The target was a DinB family protein from Planctomycetota. The site addressed by the binder, a 73-residue minibinder, was a largely hydrophobic surface made of helices, strands and nearby loops.

Target sequence: MDPYQALVQEFDQEMANTRTVLARIPEDKLDWKVHPKSNTLRWVGSHLASIPQWVDLAFRTDSLDVAPVGGEPYKNPEAESVAAMLRIFDQNVETARGILSSVKADEFWKPWSLLRGGTVLFTMPRWQVVRTFVINHTIHHRGHLCVYLRLLDVPVPGMYGPSADDPG

Starting binder sequence: SLEFIERQLEQLARTIDRFAPGDPELRRRYGEIFAEFDEAARAARDDDARLFAILTGIGPAANLLMDHLGIEI

Predicted starting complex, target first:
């Protein structure tokens, strides 16, 4: 199997898994925090919904400056509702998947850079942007969301095997 | 290429030192990431295995820097 096709298949699987967890977020708990220093449930869900747009950034730009001199800082949206989170997520996934199905193998190795105030923080191949900042970041934050759902007594879906609430 | 990826890892290390001087926890966590991939890279039997080992470290190190700087993506 082409390693980039394996990455795209993993993207599809992980986005499908993420959608099932986002759909479980209780609307009346969006401002809930597990700890005063933690992010809200709204933030975690909104962040998960935003992550797939990084595929667009990785393949349609050469860089992103998150705090450009004289420009607007990069800012993730915060959704007003779970329905809005799902709409944002679905739109971002659809766009990302269209890009991933059209990109040629050599595009996956082109460099991409993250900057802050004009300073390059790092540069990496575009497939690694997808690996690290899309797939791994989704799994990381989704893990937190699943714990929060458990603490709120919301059923947690089975994703890689059974859970206490879902035999698989 | 391996040479390109090695240069990006070195740049990332310098960036971490630049943005977090005197932060012992950031330096400790970076040191743990570096030690793990460096061990794998030294044990690598060819350039492809070495490239994979280095790439395994770049992602976590970039995430560590972004987390320290409060950058959310």
């Amino acid at each position: 199997m082409d390693p980039y096709q394996a990455l795209v298949q993993e993207f599809d699987q992980e986005m499908a898994n993420t959608r099932t967890v986002l759909a479980r977020i209780p609307e009346d708990k969006l401002d809930w925090k597990v700890h005063p220093k933690s992010n809200t449930l709204r933030w975690v869900g909104s962040h998960l919904a935003s992550i797939p747009q990084w595929v667009d950034l990785a393949f349609r730009t050469d860089s992103l400056d998150v705090a450009p001199v004289g420009g607007e800082p990069y800012k993730n949206p915060e959704a007003e509702s779970v329905a809005a989170m799902l709409r944002i997520f679905d739109q971002n996934v659809e766009t990302a998947r269209g890009i991933l199905s059209s990109v040629k193998a050599d595009e996956f190795w082109k460099p991409w850079s993250l900057l802050r105030g004009g300073t390059v923080l790092f540069t990496m191949p575009r497939w690694q942007v997808v690996r690290t900042f899309v797939i791994n970041h989704t799994i990381h934050h989704r893990g937190h969301l699943c714990v929060y759902l458990r603490l709120l007594d919301v059923p947690v879906p089975g994703m890689y095997g059974p859970s206490a609430d879902d035999p698989g | 290429s391996l040479e390109f990826i090695e240069r990006q890892l070195e740049q990332l290390a310098r960036t971490i030192d630049r943005f977090a001087p005197g932060d012992p926890e950031l330096r400790r966590r970076y040191g743990e990431i570096f030690a793990e991939f460096d061990e794998a890279a030294r044990a690598a039997r060819d350039d492809d295995a070495r490239l994979f080992a280095i790439l395994t470290g770049i992602g976590p190190a970039a995430n560590l820097l972004m987390d320290h700087l409060g950058i959310e993506i």

The binder's first helix lay against the target strand around L121 and T123, its third helix met target W127, Q128, F133 and H137, and its tail reached target W43 and W54. Every structure and binding outcome here was computed, and none was measured. Each mutant was built on the best design so far, the incumbent, and compared with it.

## Mutant 1: E72L and I73V

With E72L and I73V in the tail, predicted affinity was lower, and the starting design stayed. Binder E72 had touched target W43 and hydrogen-bonded through its backbone to N76, while I73 had rested on target W54 and F133. The mutant could not be placed reliably. Valine may have been too short for those rings, but neither mutation was tested alone.

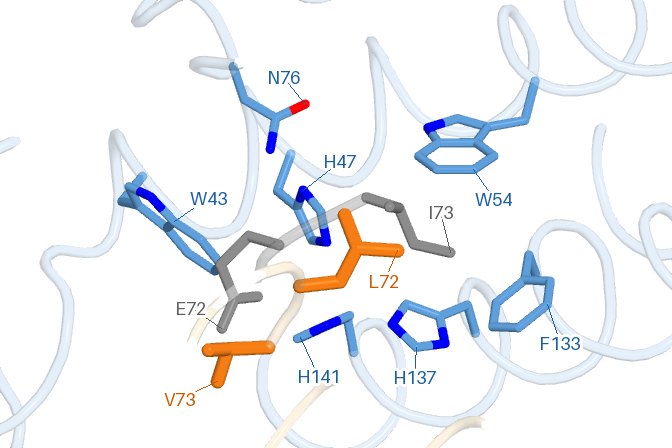
E72L and I73V near target W43, W54, N76 and F133, with old side chains gray, new ones orange and target residues blue. The close-ups each come from a single predicted structure, whose polar contacts are dashed; the text goes by what most predictions agree on, which may be fewer bonds.

## Mutant 2: S1M

S1M was expected to be a much stronger binder and became the incumbent. The N-terminal serine had made no lasting contact, whereas methionine lay against target W109, probably a good match of flexible, nonpolar chain to broad ring. Binder Q8 also gained hydrogen bonds to target Q128 and the T123 backbone, although binder I5 left target P125.

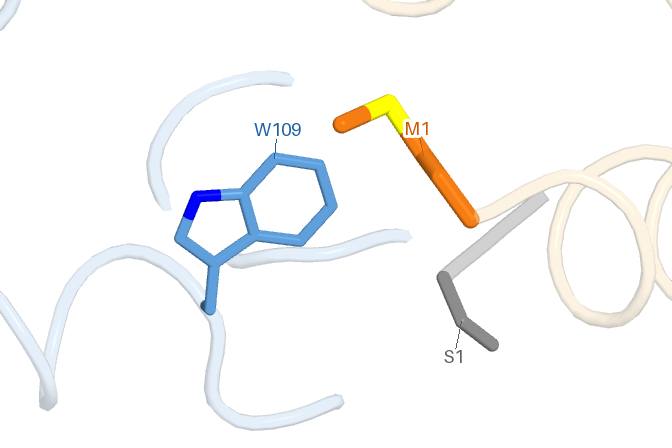
S1M beside target W109.

## Mutant 3: R18E and L69E

The predicted effect of R18E with L69E was strongly negative, and both were dropped. Binder R18 had leaned on target T119, and L69 had grazed target R116. No dependable complex emerged. Added negative charge beside the target strands may have been unfavorable, even with an arginine nearby.

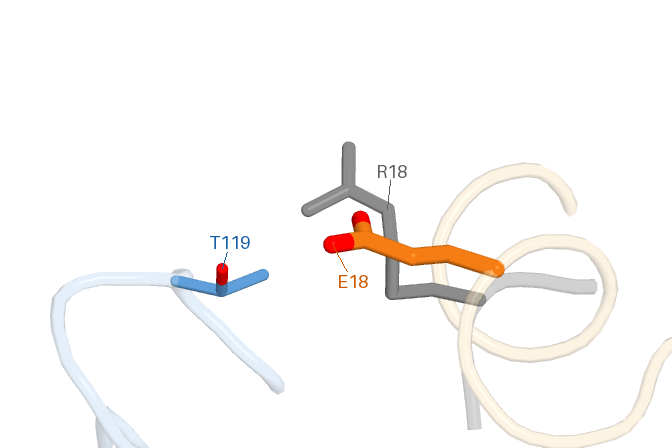
R18E near target T119.

## Mutant 4: A62K and I71Y

A62K with I71Y was far less likely to bind, by the model, and was discarded. Binder A62, in the third helix, had only brushed target M124, while I71, in the tail, had sat against target R116 and L121. Both replacements were larger, so crowding was plausible, but the predicted pose was too uncertain to show it.

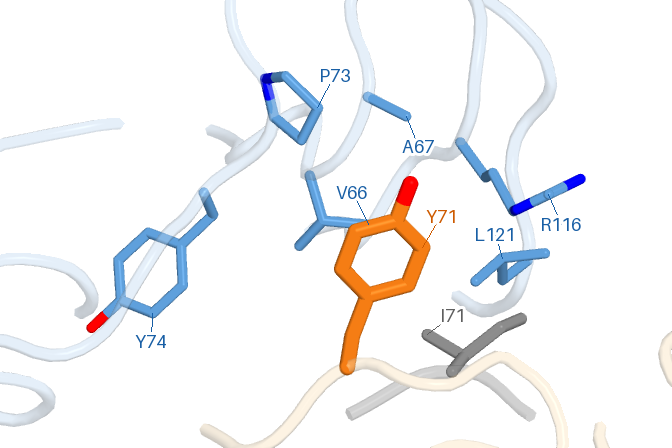
I71Y among target V66, Y74, R116 and L121.

## Mutant 5: Q8Y

Q8Y lowered predicted affinity sharply and was not kept. Tyrosine lay against target F122, M124 and Q128, but gave up the glutamine's hydrogen bonds to Q128 and the T123 backbone. Further along the first helix, binder T15 left target L121 and F19 left target T119. The ring probably displaced the helix where a slimmer, polar side chain had fitted.

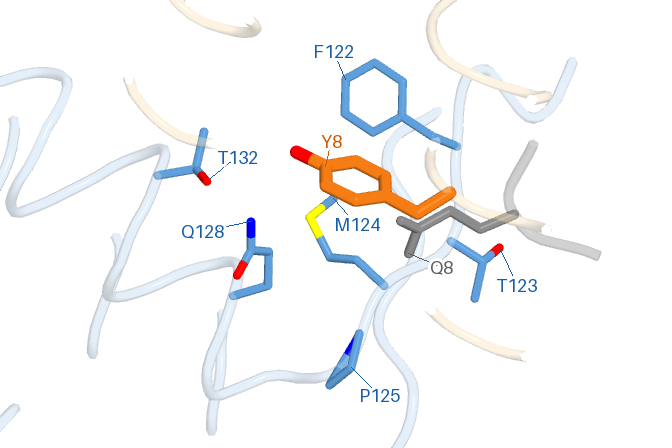
Q8Y near target F122, T123, M124 and Q128.

## Mutant 6: M66W

M66W left predicted affinity about the same, so methionine stayed. In the third helix, binder M66 had covered target L121 and F122, and tryptophan reached L114 and F133 as well. Binder T15 meanwhile lost its hold on target L121, so the wider coverage may have been offset elsewhere.

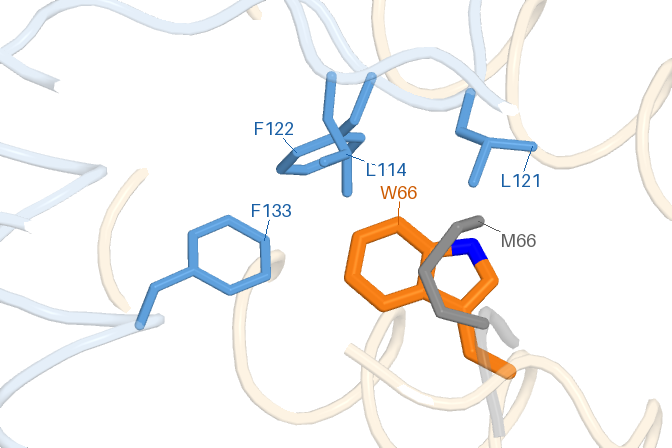
M66W among target L114, L121, F122 and F133.

## Mutant 7: M66Q and E72A

The predicted effect of M66Q with E72A was neutral, and neither was adopted. Glutamine only skimmed target L114, L121, F122 and F133, and alanine lost the glutamate's faint contacts with target W43 and N76. Apparently neither original side chain was essential, although new contacts, including binder F4 on target P111, may have compensated.

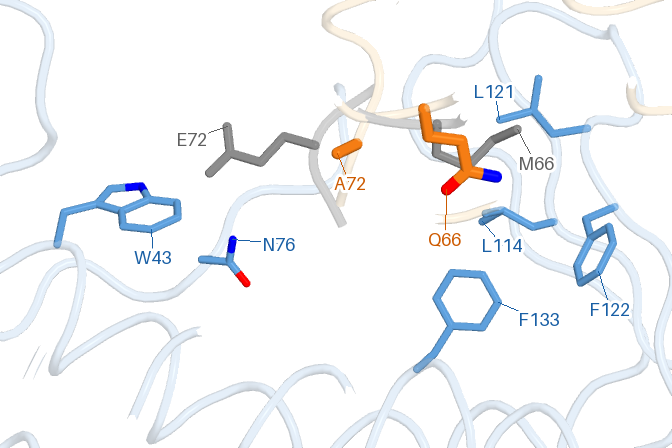
M66Q and E72A with target W43, N76, L114, L121, F122 and F133.

## Mutant 8: I33R and L55M

I33R with L55M raised predicted affinity, and both were carried forward. Binder position 33, in the second helix, had no stable target contact before or after. M55 kept the leucine's contacts with target W109, W127 and Q128, including a backbone hydrogen bond to Q128, and added P125. Binder T56 also met target W127, and N63 hydrogen-bonded to target H137. Methionine's longer reach was a plausible cause, though the pairing left this unproven.

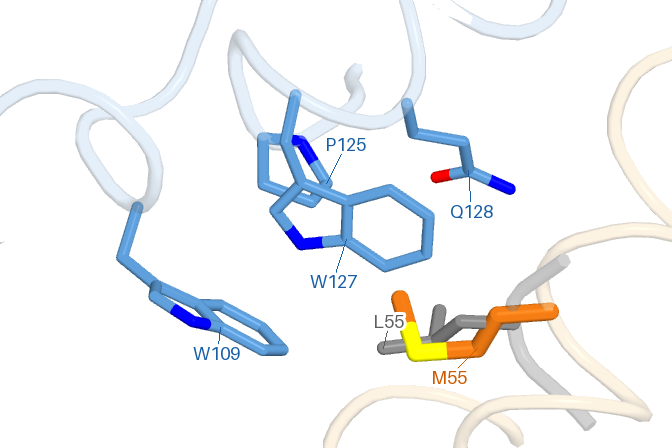
L55M among target W109, P125, W127 and Q128.

## Mutant 9: F4I

F4I was more likely to bind, by the model, and took over as incumbent. Phenylalanine had rested on target P125, whereas isoleucine met target W109, and binder L12 gained contact with target F122. The smaller side chain may have let the first helix settle better around the tryptophan.

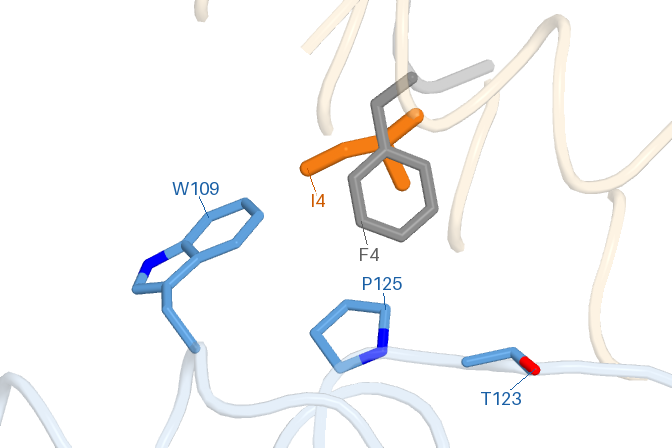
F4I near target W109, T123 and P125.

## Mutant 10: I71S

I71S was expected to be a weaker binder, so isoleucine remained. It had lain against target R116 and L121, while serine merely grazed target V66 and R116. Contacts also shifted along the third helix, where binder M55 left target Q128. Serine probably offered too little nonpolar surface to hold the tail against the strands.

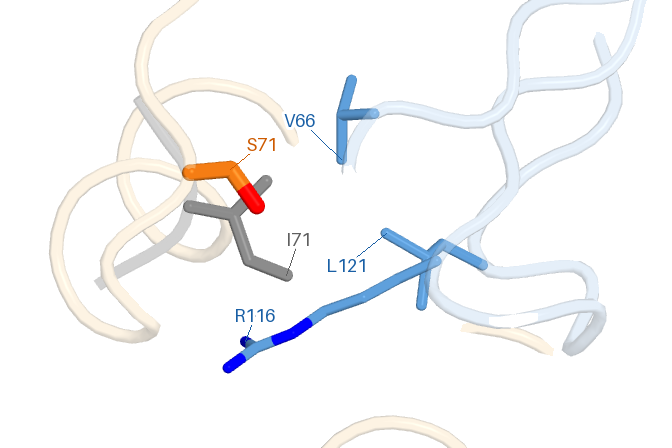
I71S near target V66, R116 and L121.

## Mutant 11: P60G and N63H

Predicted affinity was higher with P60G and N63H, which both entered the incumbent. Like the asparagine, binder H63 touched target F133 and hydrogen-bonded to H137, but it also packed against H137. Glycine, like proline, hardly met target T132. Binder T56 moved from target W127 to R131, and Q8 lost its bond to the target T123 backbone. Better packing, relief of proline strain in the third helix, or both could have helped.

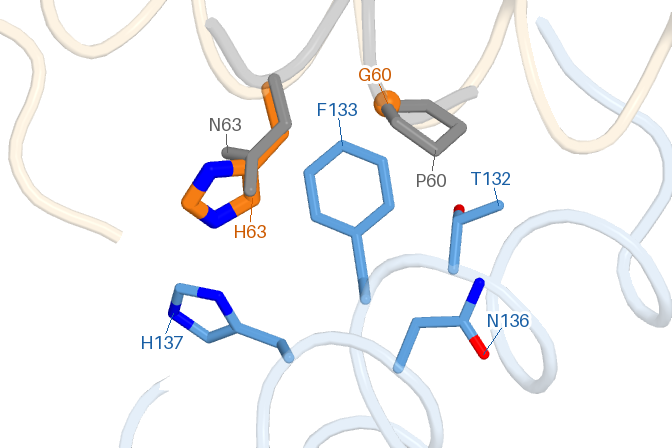
N63H and P60G near target T132, F133, N136 and H137.

## Mutant 12: I73L

I73L made no clear difference to predicted affinity and was set aside. Leucine kept target W54 and F133, exchanged Y74 for L114, and added a backbone hydrogen bond to N76. This aromatic patch seemed to accept either isomer at the binder's C-terminus.

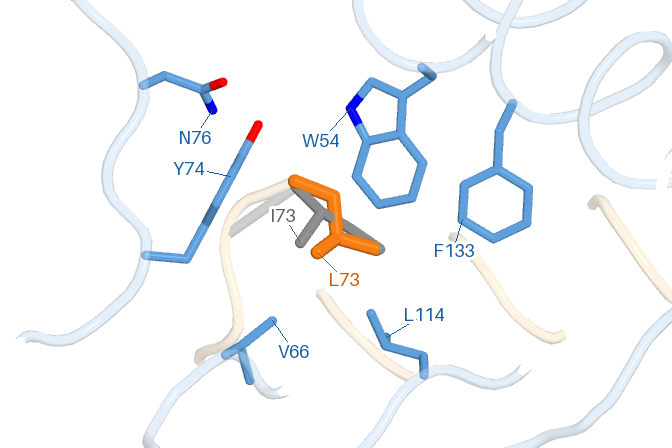
I73L among target W54, Y74, N76, L114 and F133.

## Mutant 13: Q8E and H63L

Q8E with H63L was about as likely to bind, by the model, and the incumbent stood. Glutamate, similar in shape to glutamine, preserved the hydrogen bond to target Q128 and touched M124. Leucine still lay against target F133 and H137 but could not hydrogen-bond through its side chain. Unless the mutations offset each other, that bond to H137 mattered little.

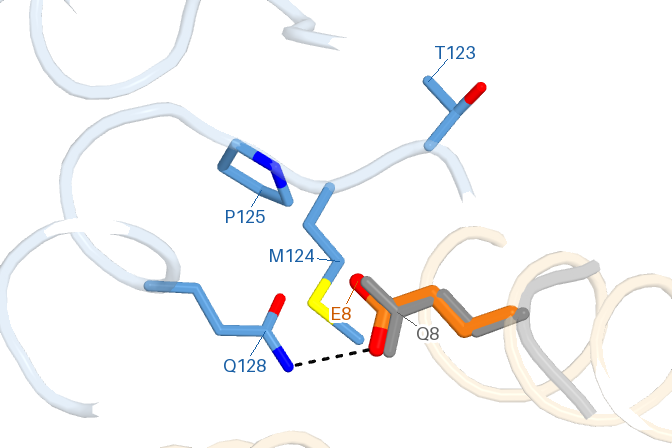
Q8E near target M124 and Q128.

## Mutant 14: H63Y

For H63Y, predicted affinity was essentially unchanged, and histidine was retained. Tyrosine covered target F133 and H137 and extended to H140, without the hydrogen bond to H137. Together with the leucine variant, this suggested that packing on these rings counted for more than a particular polar contact.

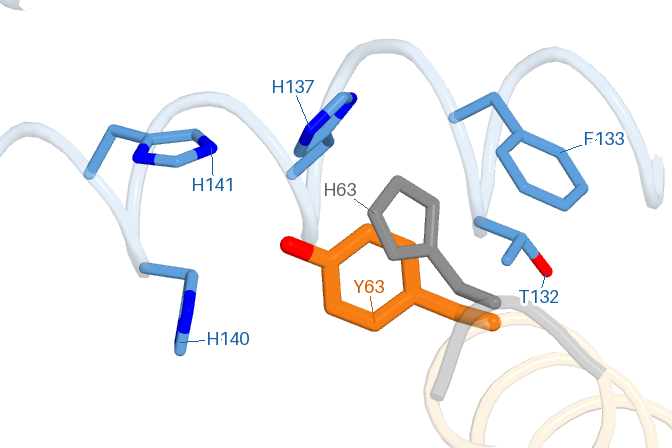
H63Y beside target F133, H137 and H140.

## Mutant 15: F19M and L69S

F19M with L69S had a negative predicted effect, and neither was kept. Binder F19 had spanned target R116, T119 and L121, but methionine held none of them. Position 69 just brushed target R116 as either residue, and binder I71 left target L121. Losing the flat ring was the likelier cause, although it was not isolated.

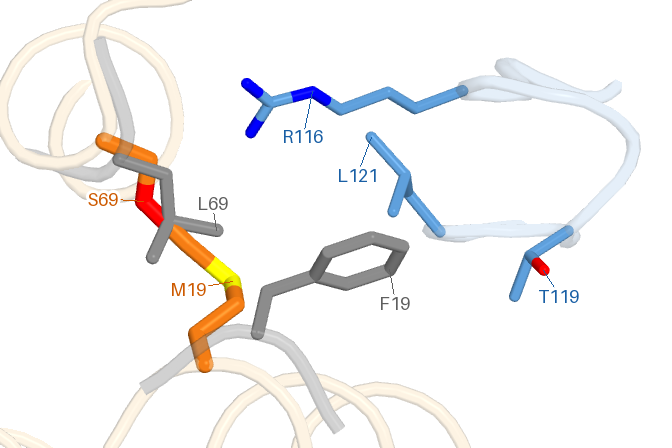
F19M and L69S near target R116, T119 and L121.

## Mutant 16: Q11F and G60F

Q11F with G60F was expected to be a far weaker binder and was rejected. Binder Q11 had touched target V120 and hydrogen-bonded to its backbone, while G60 had lain close to target T132. The model found no reliable arrangement. Phenylalanine's side chain could not supply that bond, and either ring might have crowded the interface.

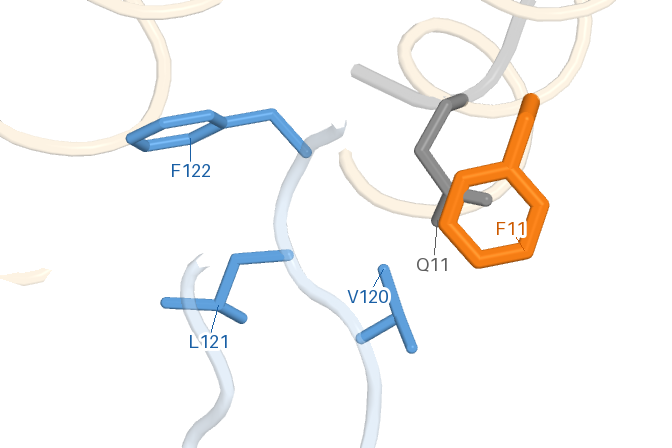
Q11F near target V120, L121 and F122.

## Mutant 17: F52Y

Predicted affinity held steady with F52Y, leaving the incumbent in place. In the third helix, phenylalanine had touched target W109 and W127, whereas tyrosine kept only W127. The added hydroxyl found no hydrogen-bond partner on the target and appeared simply to be tolerated.

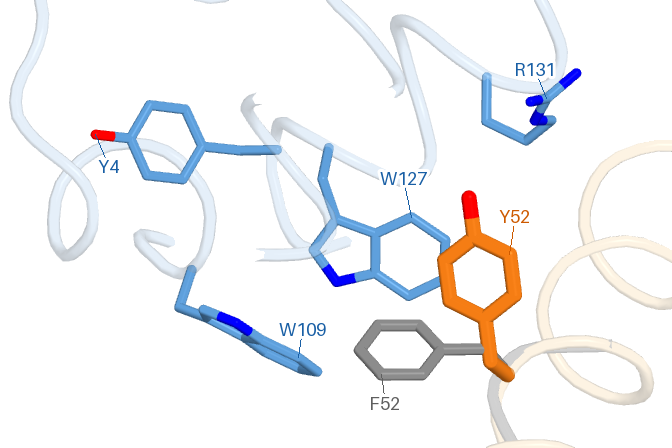
F52Y near target W109 and W127.

## Mutant 18: I58L and E72K

I58L with E72K had no appreciable predicted effect, and neither was taken up. Leucine lost the isoleucine's marginal contacts with target M124 and Q128. Lysine gave up the glutamate's packing and hydrogen bond with target W43, and its backbone bonded to N76 instead. Tolerance of this charge reversal suggested that binder position 72 contributed little through its charge.

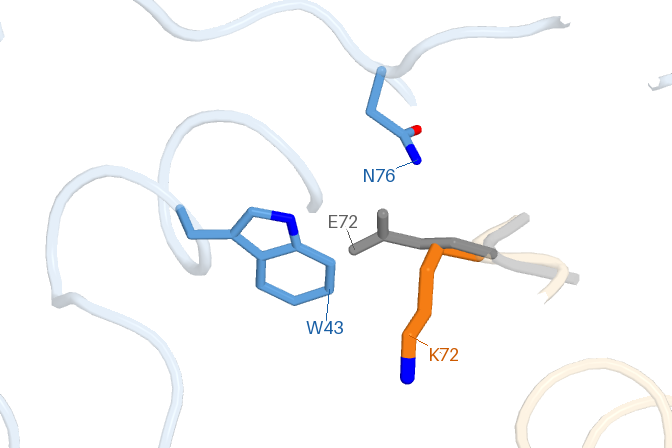
E72K near target W43 and N76.

## The final design

Mutant 11 was the best overall, carrying S1M, F4I, I33R, L55M, P60G and N63H. It was expected to be a much stronger binder than the starting design, and its interface was modelled with confidence.

Final binder sequence: MLEIIERQLEQLARTIDRFAPGDPELRRRYGERFAEFDEAARAARDDDARLFAIMTGIGGAAHLLMDHLGIEI

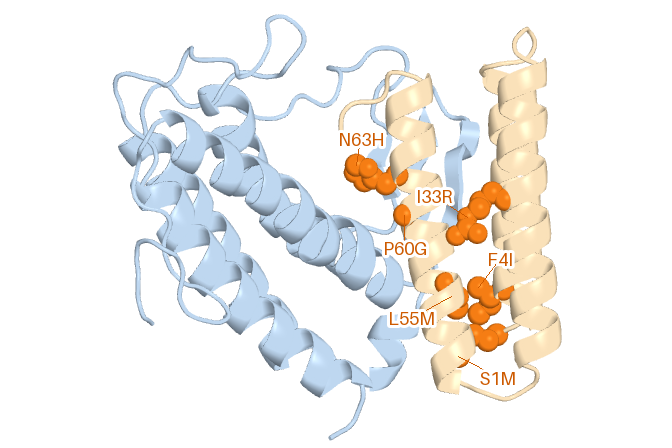
The final complex, with the target pale blue, the binder pale orange and side chains that differ from the start as orange spheres.

## What the predictions favored

The predictions favored aliphatic side chains around target W109. Methionine at binder position 1 and isoleucine at 4 each helped alone, and methionine at 55, which also reached target P125, W127 and Q128, arrived in a favorable pair.

Along the target strands, they favored a slim, polar residue at binder position 8 to hydrogen-bond with target Q128, and a nonpolar isoleucine at 71 against target R116 and L121. Evidence from paired mutations also supported keeping binder F19 on that patch and Q11 at the target V120 backbone.

Binder position 63 suited histidine, tyrosine or leucine against target F133 and H137, and 73 suited isoleucine or leucine against target W54 and F133. Binder positions 52, 66 and 72 tolerated several substitutions without a predicted gain.

The clearest things to avoid were a bulky ring at binder position 8 and a small polar residue at 71. Paired mutations also argued against added bulk at 11 and 60 or at 62 and 71, glutamates at 18 and 69, and E72L with I73V, without showing which member of each pair was responsible.